# Substitutions in an antibody Fv against a CDGSH-type zinc finger protein

## The sequences and the site

The target, an iron-binding CDGSH-type zinc finger domain-containing protein from Actinomycetota: MGDDTVEIHVRPNGSLKVYGPVRVLDVDGEPYDLEAHTKTDQGGVRIKLCRCGHSKTMPFCDESHVEVGFASEPRVGDAEP

The starting antibody Fv, with heavy and light variable domains: VH: QVQLVQSGAEVKKPGSSVKVSCKASGGTSGAYLISWVRQAPGQGLEWMGWIDPNEGDTNYAQKFQGRVIITADESSNTAYMELNSLKSEDTAVYYCAKQVWVLVSSSGRGYYELEVIWGQGTMVTVSS VL: DIVLTQTPLSLPVSLGDQASISCRSSQSLLDSNGNNYLHWYLQKPGQSPKLLIYKASNRASGVPDRFSGSGSGTDFTLKISRVEAEDLGVYFCSQQSVNSGTTFGAGTKLELK

Predicted starting complex, target first:
């Protein structure tokens, strides 16, 4: 519905946290089973997508961003398309 | 240099809870973890869990799942560990440790080194 | 859960001796990039632990070159080429796995004969 917007929260130095109903499709358009990658936090039911490029469970975050010292804190206006 | 300063020693009765704080003297530019590790008198190190303060996510050792709550307040650079339903075997020194991979570029090429900074420890005594 | 087994648990030495401490893991600690996520710490009496070796073989900043780490997969070794008085204490191996958390070995006490 119009007020059921999926929110994607860019975590500082970390993942993309996705809140709301989504499907994640692989390179062939096949959907991932999200059950093992879904947890509940204070923002609600969510999955985490990798932003650092080093996850061993791509496209899902596995905390590898810590082990590669990922540093990225983008804000609105940092770059224009 | 970053320092971790923990809250003072505590004496607790069985069945109660304890909350230990761990304050960093400075922030970290990049991803890092705060771990909690305890050491009973004369014993080895026992990992309790970690928090990724940037994500807000935690990972608890199975032994402590359901009894430990680890939180962080990034605005104050402070992490907390709360251990509930205390027993005499929970008597230990409790440490926080900050783990970060740091880019080092001296003498030519950059590479990542692991830094681990430990707090001074907090003695928690559980006795009747 | 990953179990780390250290041997020996007590290692009496004379100053100047070479010392060798073993850490064996119940599961391989080698990742797909060739990194072994096995670390060594020293805890001196009355002090917090300090990192000595990270990723099996890399010395932490300020650690003397008489300390060396080796091994891969499940078997790891810490060596001290010439033991000095400041090296006395308890040595722990530790592993960190993204999915398994952190484990410590039981410790090896390096002490004077």
């Amino acid at each position: 519905m119009g007020d059921d917007t999926v929110e994607i929260h860019v975590r500082p130095n970390g993942s993309l946290k996705v809140y709301g109903p989504v499907r994640v499709l692989d390179v062939d358009g096949e959907p991932y089973d999200l059950e093992a990658h879904t947890k509940t936090d204070q923002g609600g039911v969510r999955i985490k997508l990798c932003r650092c490029g080093h996850s061993k469970t791509m496209p899902f975050c596995d905390e590898s961003h810590v082990e590669v010292g990922f540093a990225s804190e983008p804000r609105v206006g940092d770059a224009e398309p | 240099q970053v320092q971790l300063v923990q809250s003072g020693a505590e004496v607790k009765k069985p069945g109660s809870s304890v909350k230990v704080s761990c304050k960093a003297s400075g922030g970290t530019s990049g991803a890092y973890l705060i771990s909690w590790v305890r050491q009973a008198p004369g014993q080895g190190l026992e990992w309790m869990g970690w928090i990724d303060p940037n994500e807000g996510d935690t990972n608890y050792a199975q032994k402590f799942q359901g009894r430990v709550i680890i939180t962080a307040d990034e605005s104050s650079n402070t992490a907390y560990m709360e251990l509930n339903s205390l027993k005499s075997e929970d008597t230990a020194v409790y440490y926080c440790a900050k783990q970060v991979w740091v880019l080092v570029s001296s003498s030519g090429r950059g590479y990542y080194e692991l830094e681990v900074i430990w707090g001074q420890g907090t003695m928690v005594t559980v006795s009747s | 859960d990953i179990v780390l087994t250290q041997t020996p648990l007590s290692l009496p030495v004379s100053l100047g001796d070479q010392a060798s401490i073993s850490c064996r893991s119940s599961q391989s600690l080698l990742d797909s990039n060739g990194n072994n996520y096995l670390h060594w710490y020293l805890q001196k009496p009355g002090q917090s632990p300090k990192l000595l070796i990270y990723k099996a073989s890399n010395r932490a900043s300020g650690v003397p070159d008489r300390f060396s780490g080796s091994g891969s997969g499940t078997d790891f070794t810490l060596k001290i080429s010439r033991v000095e008085a400041e090296d006395l204490g308890v040595y722990f191996c530790s592993q960190q796995s993204v999915n398994s958390g952190t484990t410590f070995g039981a410790g090896t006490k390096l002490e004077l004969k």

Numbering is sequential along each chain. Antibody residues are marked heavy or light, and unmarked residues belong to the target. All structures and binding outcomes are computed, reflecting how a structure predictor judges the interface, and none is measured.

The site centres on a short helix, S64 to V68, with the loop residues on either side. Nearby lie the stretch from R11 to S15 and a basic cluster of K17, R46 and K48. Heavy CDR-H2 faces the stretch and the cluster, CDR-H1 and CDR-H3 meet the helix, and the light chain reaches K56, E63 and E67.

## Step 1: heavy Y32L/E55R

With heavy Y32L/E55R, the design is predicted to bind far worse than the start. Heavy Y32 only grazes V66, but heavy E55 lies against R11, G14, S15 and H65, hydrogen bonds to S15 and K17, and forms a salt bridge with K48. The variant has no reliable pose. An arginine among basic residues is the likelier cause, although the two substitutions are not separated.

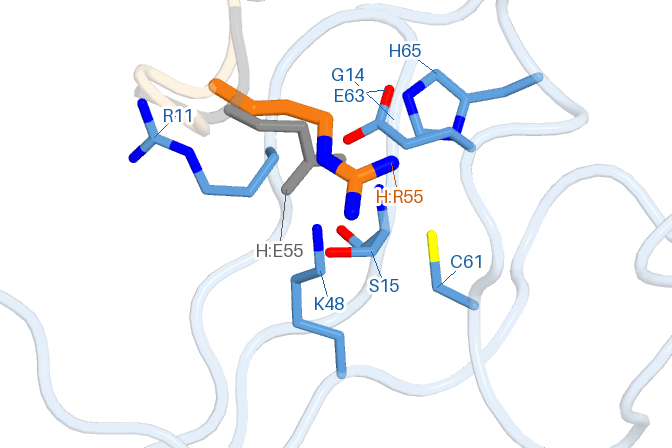
Heavy E55R, laid onto the earlier pose near R11, S15, K48 and H65, with the old side chain gray, the new one orange and target residues blue. Each close-up shows one of several predicted models, with close polar atoms joined by dashes; only those that persist from model to model count as bonds in the text.

## Step 2: heavy D52E/E55D

Heavy D52E/E55D ranks far lower than the running best. Heavy D52 hydrogen bonds to H65 despite lying close to the like-charged E63, and heavy E55 reaches S15 and K48. Both charges are preserved, yet the complex can no longer be modelled with confidence. One side chain gains a methylene and the other loses one, suggesting that reach matters at one or both positions.

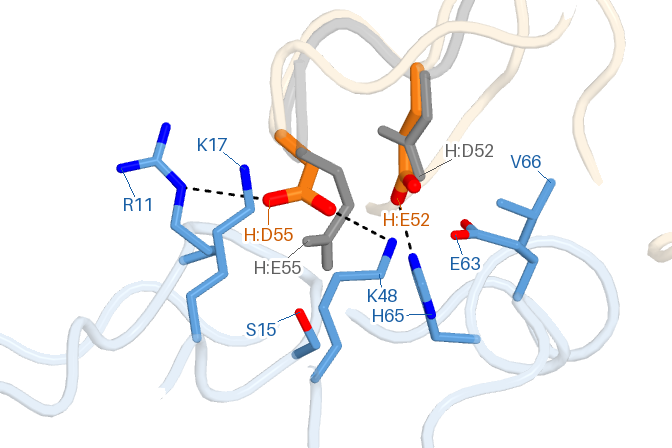
Heavy D52E/E55D beside S15, K17, K48, E63 and H65.

## Step 3: heavy W50K

Predicted affinity is about the same after heavy W50K. The tryptophan rests against E63, whereas the lysine forms a salt bridge with it. Light K55 also pairs with E67, while heavy D52 and heavy D57 lose their close approach to E63. The new ion pairs may simply offset the lost packing, and the start remains the running best.

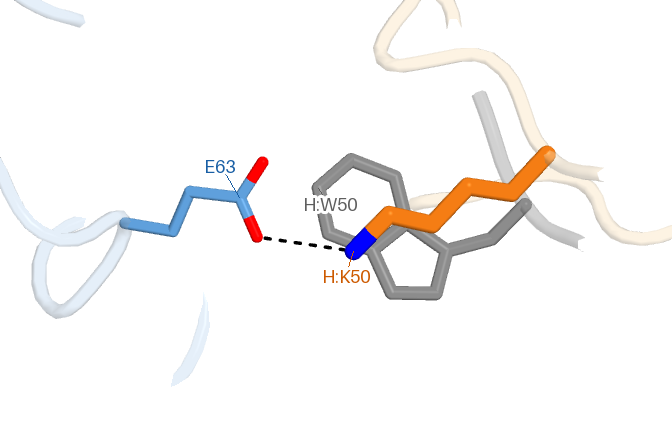
Heavy W50K next to E63.

## Step 4: heavy Y112I

The heavy Y112I variant is expected to be a far weaker binder. The tyrosine, in CDR-H3, lies against V68 at the end of the helix, and with isoleucine no dependable pose emerges. Hydrophobicity alone seems insufficient: the shorter, branched side chain may fail to reach the target or to support its own loop.

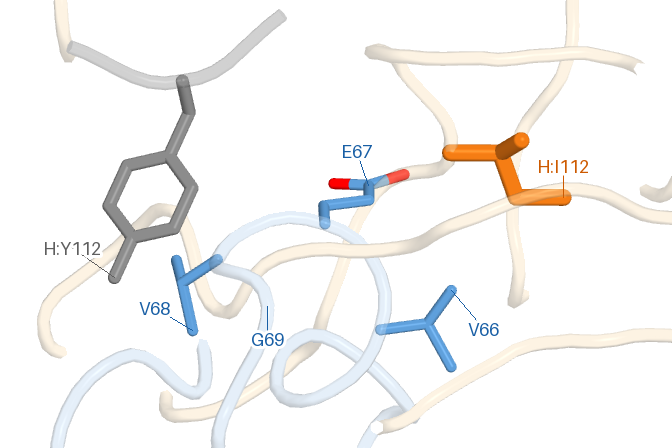
Heavy Y112I, superimposed on the earlier pose near V66 to G69.

## Step 5: heavy L33N and light Y37N

Heavy L33N together with light Y37N is predicted to bind worse. Originally heavy L33 covers V66 and light Y37 leans on E67; in the variant, placement on the target is uncertain. Small polar amides plausibly offer the helix less packing surface, but neither substitution can be blamed individually.

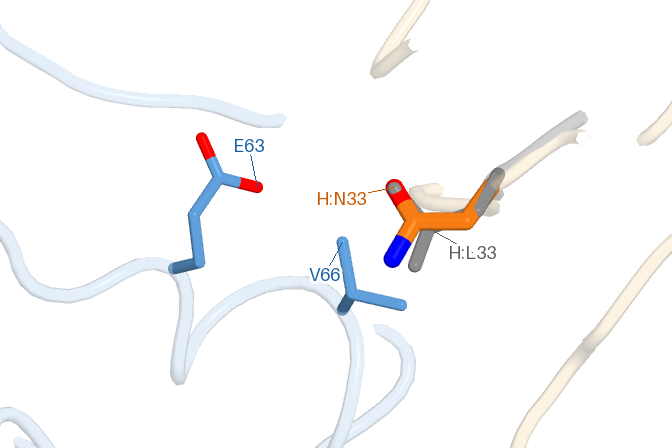
Heavy L33N beside E63 and V66.

## Step 6: heavy L33Y/D57F

Predicted affinity is far lower for heavy L33Y/D57F. Heavy D57 forms salt bridges with K17, R46 and K48, which phenylalanine cannot do, and tyrosine adds bulk where heavy L33 meets V66. Either lost charge pairing or crowding could explain why no convincing complex is obtained.

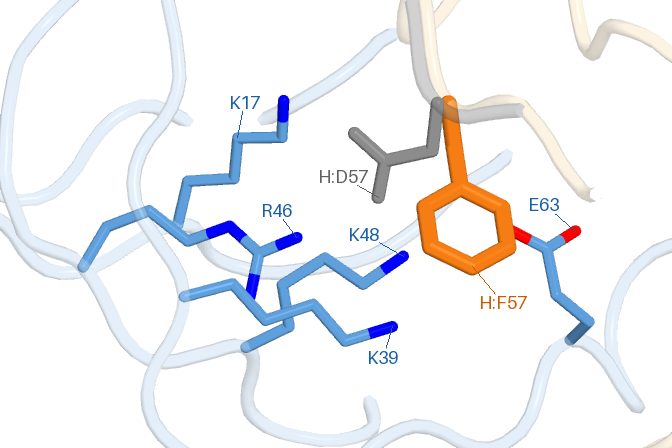
Heavy D57F, placed on the earlier pose near K17, R46 and K48.

## Step 7: heavy G30W/A31T

The pair heavy G30W/A31T ranks far lower. Heavy G30 brushes N13, F70 and A71, while heavy A31 nestles against H65 and V66 and makes a backbone-to-backbone hydrogen bond with F70. The variant's pose is unresolved. So close a main-chain approach probably leaves little room for larger side chains.

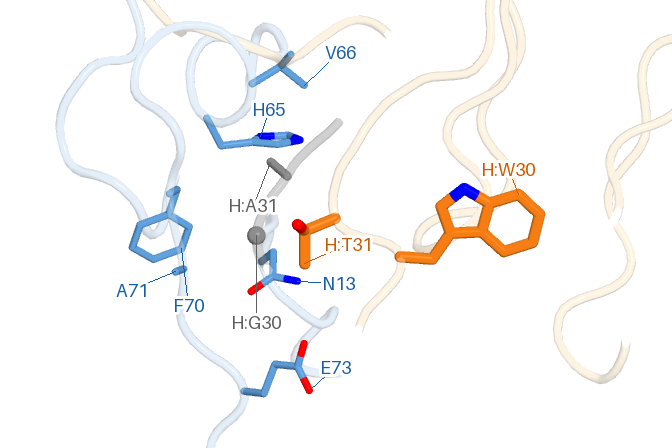
Heavy G30W/A31T, overlaid on the earlier pose near N13, H65, V66, F70 and A71.

## Step 8: light D31L

Light D31L is predicted to bind far worse. The aspartate, in CDR-L1, sits against K56, and the leucine variant finds no trustworthy position on the target. The two side chains are similar in shape, so the likely loss is the negative charge beside the lysine.

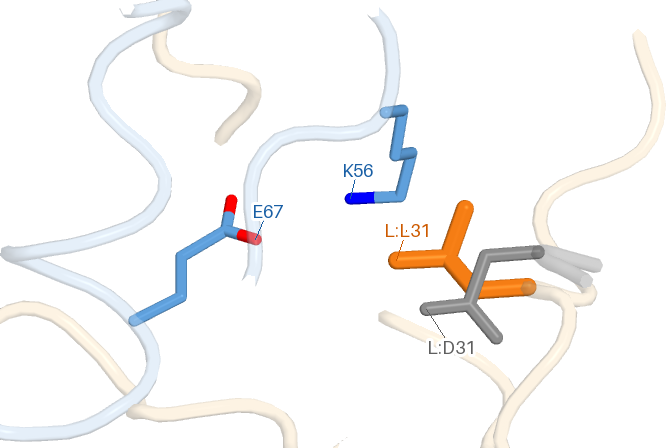
Light D31L, laid onto the earlier pose near K56 and E67.

## Step 9: heavy Y32F

Heavy Y32F ranks about level with the running best and is not carried forward. Both rings make only marginal contact with V66, so the hydroxyl appears dispensable. Whether the ring itself is needed remains open, because the leucine in step 1 comes with a second substitution.

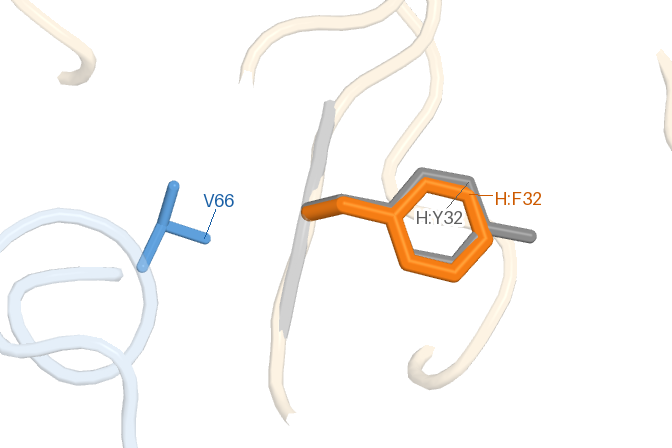
Heavy Y32F beside V66.

## Step 10: heavy G30D

A far weaker binder is expected from heavy G30D. The glycine's contacts with N13, F70 and A71 are faint, yet replacing it is enough to leave the binding mode undefined. As may also be true in step 7, a side chain could crowd the target or disfavor a backbone conformation that glycine permits.

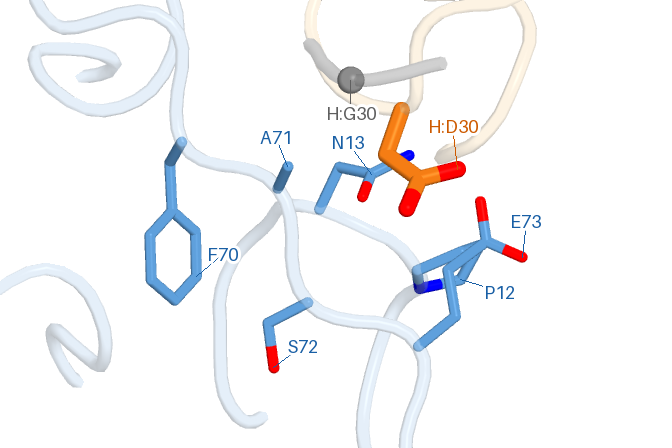
Heavy G30D, superimposed on the earlier pose near P12, N13, F70 and A71.

## Step 11: heavy L33N/W50Y

For heavy L33N/W50Y, predicted affinity is far lower. The original residues lie against V66 and E63, respectively, and the variant cannot be placed reliably. Heavy position 50 tolerates lysine, while all three variants lacking heavy L33 rank lower. This casts suspicion on losing the leucine, though it is never replaced alone.

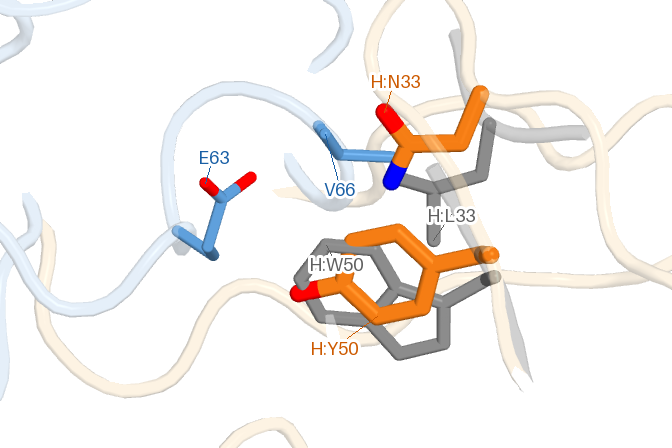
Heavy L33N/W50Y, placed on the earlier pose near E63 and V66.

## Step 12: heavy G30A/D57Q

Heavy G30A/D57Q is predicted to bind far worse. Alanine adds a methyl group where the glycine skims N13, F70 and A71, and glutamine removes the charge facing K17, R46 and K48. No clear pose results. Either substitution could be responsible, in keeping with the earlier variants at these positions.

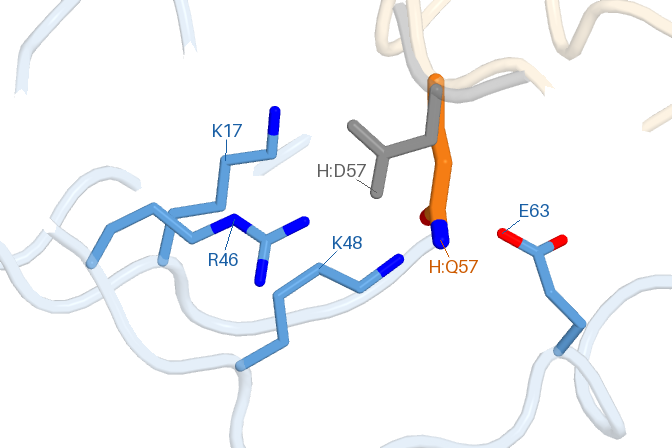
Heavy D57Q, overlaid on the earlier pose near K17, R46 and K48.

## Step 13: light N33E/N99Y

Light N33E/N99Y is predicted to bind better and becomes the running best. Neither asparagine makes a persistent target contact, nor does the new light E33. Light Y99, however, lies against K56, D62 and E67 and hydrogen bonds to S64, while light D31 ceases to pack against K56. The tyrosine's added surface and hydrogen bond offer a plausible explanation, but the gain belongs to the pair.

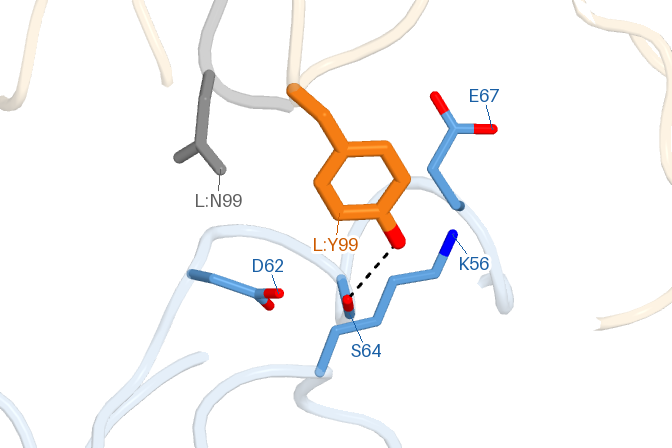
Light N99Y among K56, D62, S64 and E67.

## Step 14: light D31L/S100T

Against the new running best, light D31L/S100T ranks far lower. In that design light D31 forms a salt bridge with K56, whereas the leucine has no lasting target contact. Neither serine nor threonine at light position 100 engages the target consistently. Heavy D57 also loses its proximity to the like-charged D41. Taken with step 8, the result points to the missing light-chain carboxylate.

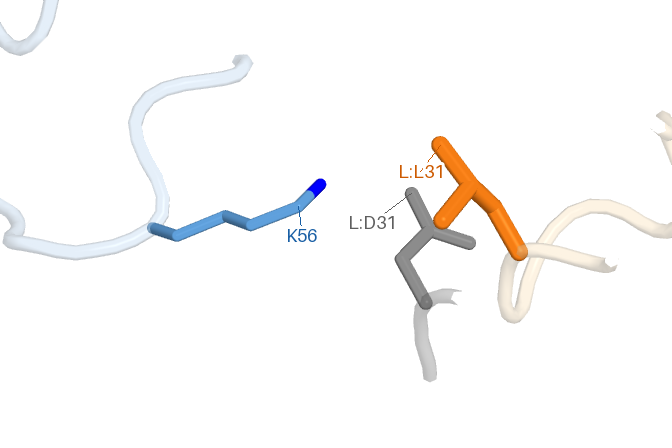
Light D31L near K56.

## Step 15: light G101D

With light G101D, predicted affinity is far higher, and the substitution is carried forward. Neither glycine nor aspartate makes a regular target contact, so the contacts do not explain the gain. An effect on the shape of CDR-L3 or on overall electrostatics is possible but speculative.

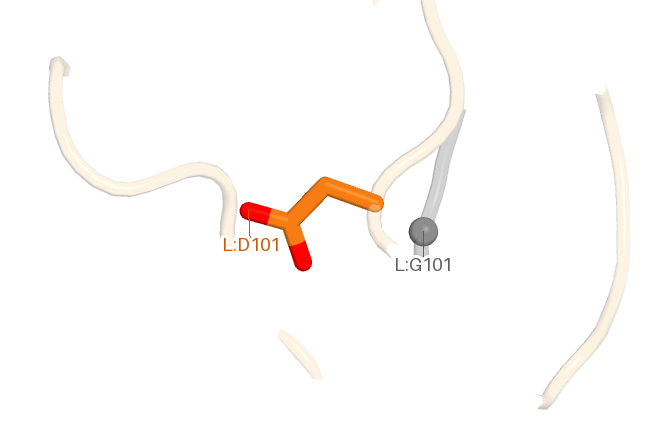
Light G101D, with no target residue close enough to be drawn.

## Step 16: light E33D

The light E33D variant is expected to be a far weaker binder than the running best. The glutamate just reaches K56, and shortening it leaves the pose in doubt. The longer side chain may hold its charge nearer the lysine, although so slight a contact hardly accounts for so large a drop.

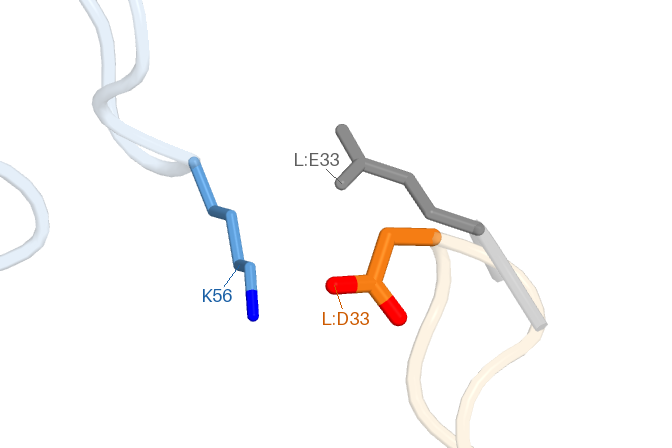
Light E33D near K56.

## The resulting design

The best design overall comes from step 15 and carries light N33E/N99Y/G101D, with the heavy chain unchanged. It is predicted to bind far better than the start, and its interface is modelled with confidence.

Its sequence is: VH: QVQLVQSGAEVKKPGSSVKVSCKASGGTSGAYLISWVRQAPGQGLEWMGWIDPNEGDTNYAQKFQGRVIITADESSNTAYMELNSLKSEDTAVYYCAKQVWVLVSSSGRGYYELEVIWGQGTMVTVSS VL: DIVLTQTPLSLPVSLGDQASISCRSSQSLLDSEGNNYLHWYLQKPGQSPKLLIYKASNRASGVPDRFSGSGSGTDFTLKISRVEAEDLGVYFCSQQSVYSDTTFGAGTKLELK

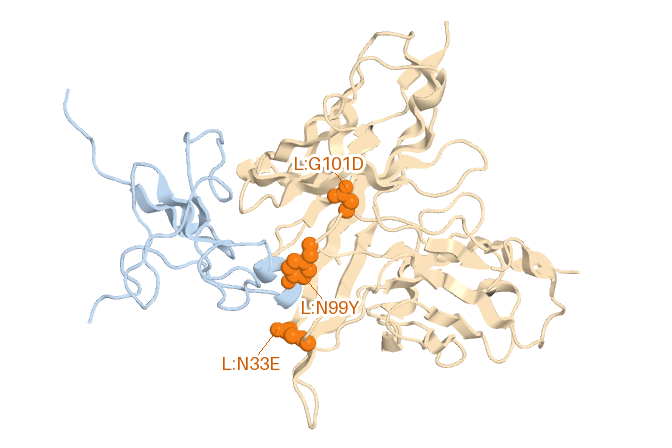
The final complex, with the target pale blue, the antibody pale orange and side chains that differ from the start as orange spheres.

## What the target wants from a binder

The predictions favor carboxylates facing the target's basic residues: heavy E55 at K48, heavy D57 at K17, R46 and K48, and light D31 at K56. Heavy D52 adds a hydrogen bond to H65. Only light D31 among these is substituted alone, so the case for the others rests on contacts and paired substitutions.

Around the helix, the modelled interface relies on nonpolar and aromatic surfaces. Heavy L33 covers V66, heavy W101 meets E67 and G69, and heavy Y112 now rests on G69. Light V98 spans E63, V66 and E67, and light Y99 combines packing with a hydrogen bond to S64. Near F70, small residues are favored at heavy G30 and heavy A31. Light D101 is also favored, for reasons the contacts do not reveal.

Heavy position 50 accepts tryptophan or lysine, and heavy position 32 tyrosine or phenylalanine, with little predicted difference. The predictions argue against adding a side chain at heavy G30, exchanging heavy Y112 for isoleucine, or removing the charges opposite the basic residues. Even swaps between aspartate and glutamate call for caution, since light position 33 prefers the longer acid.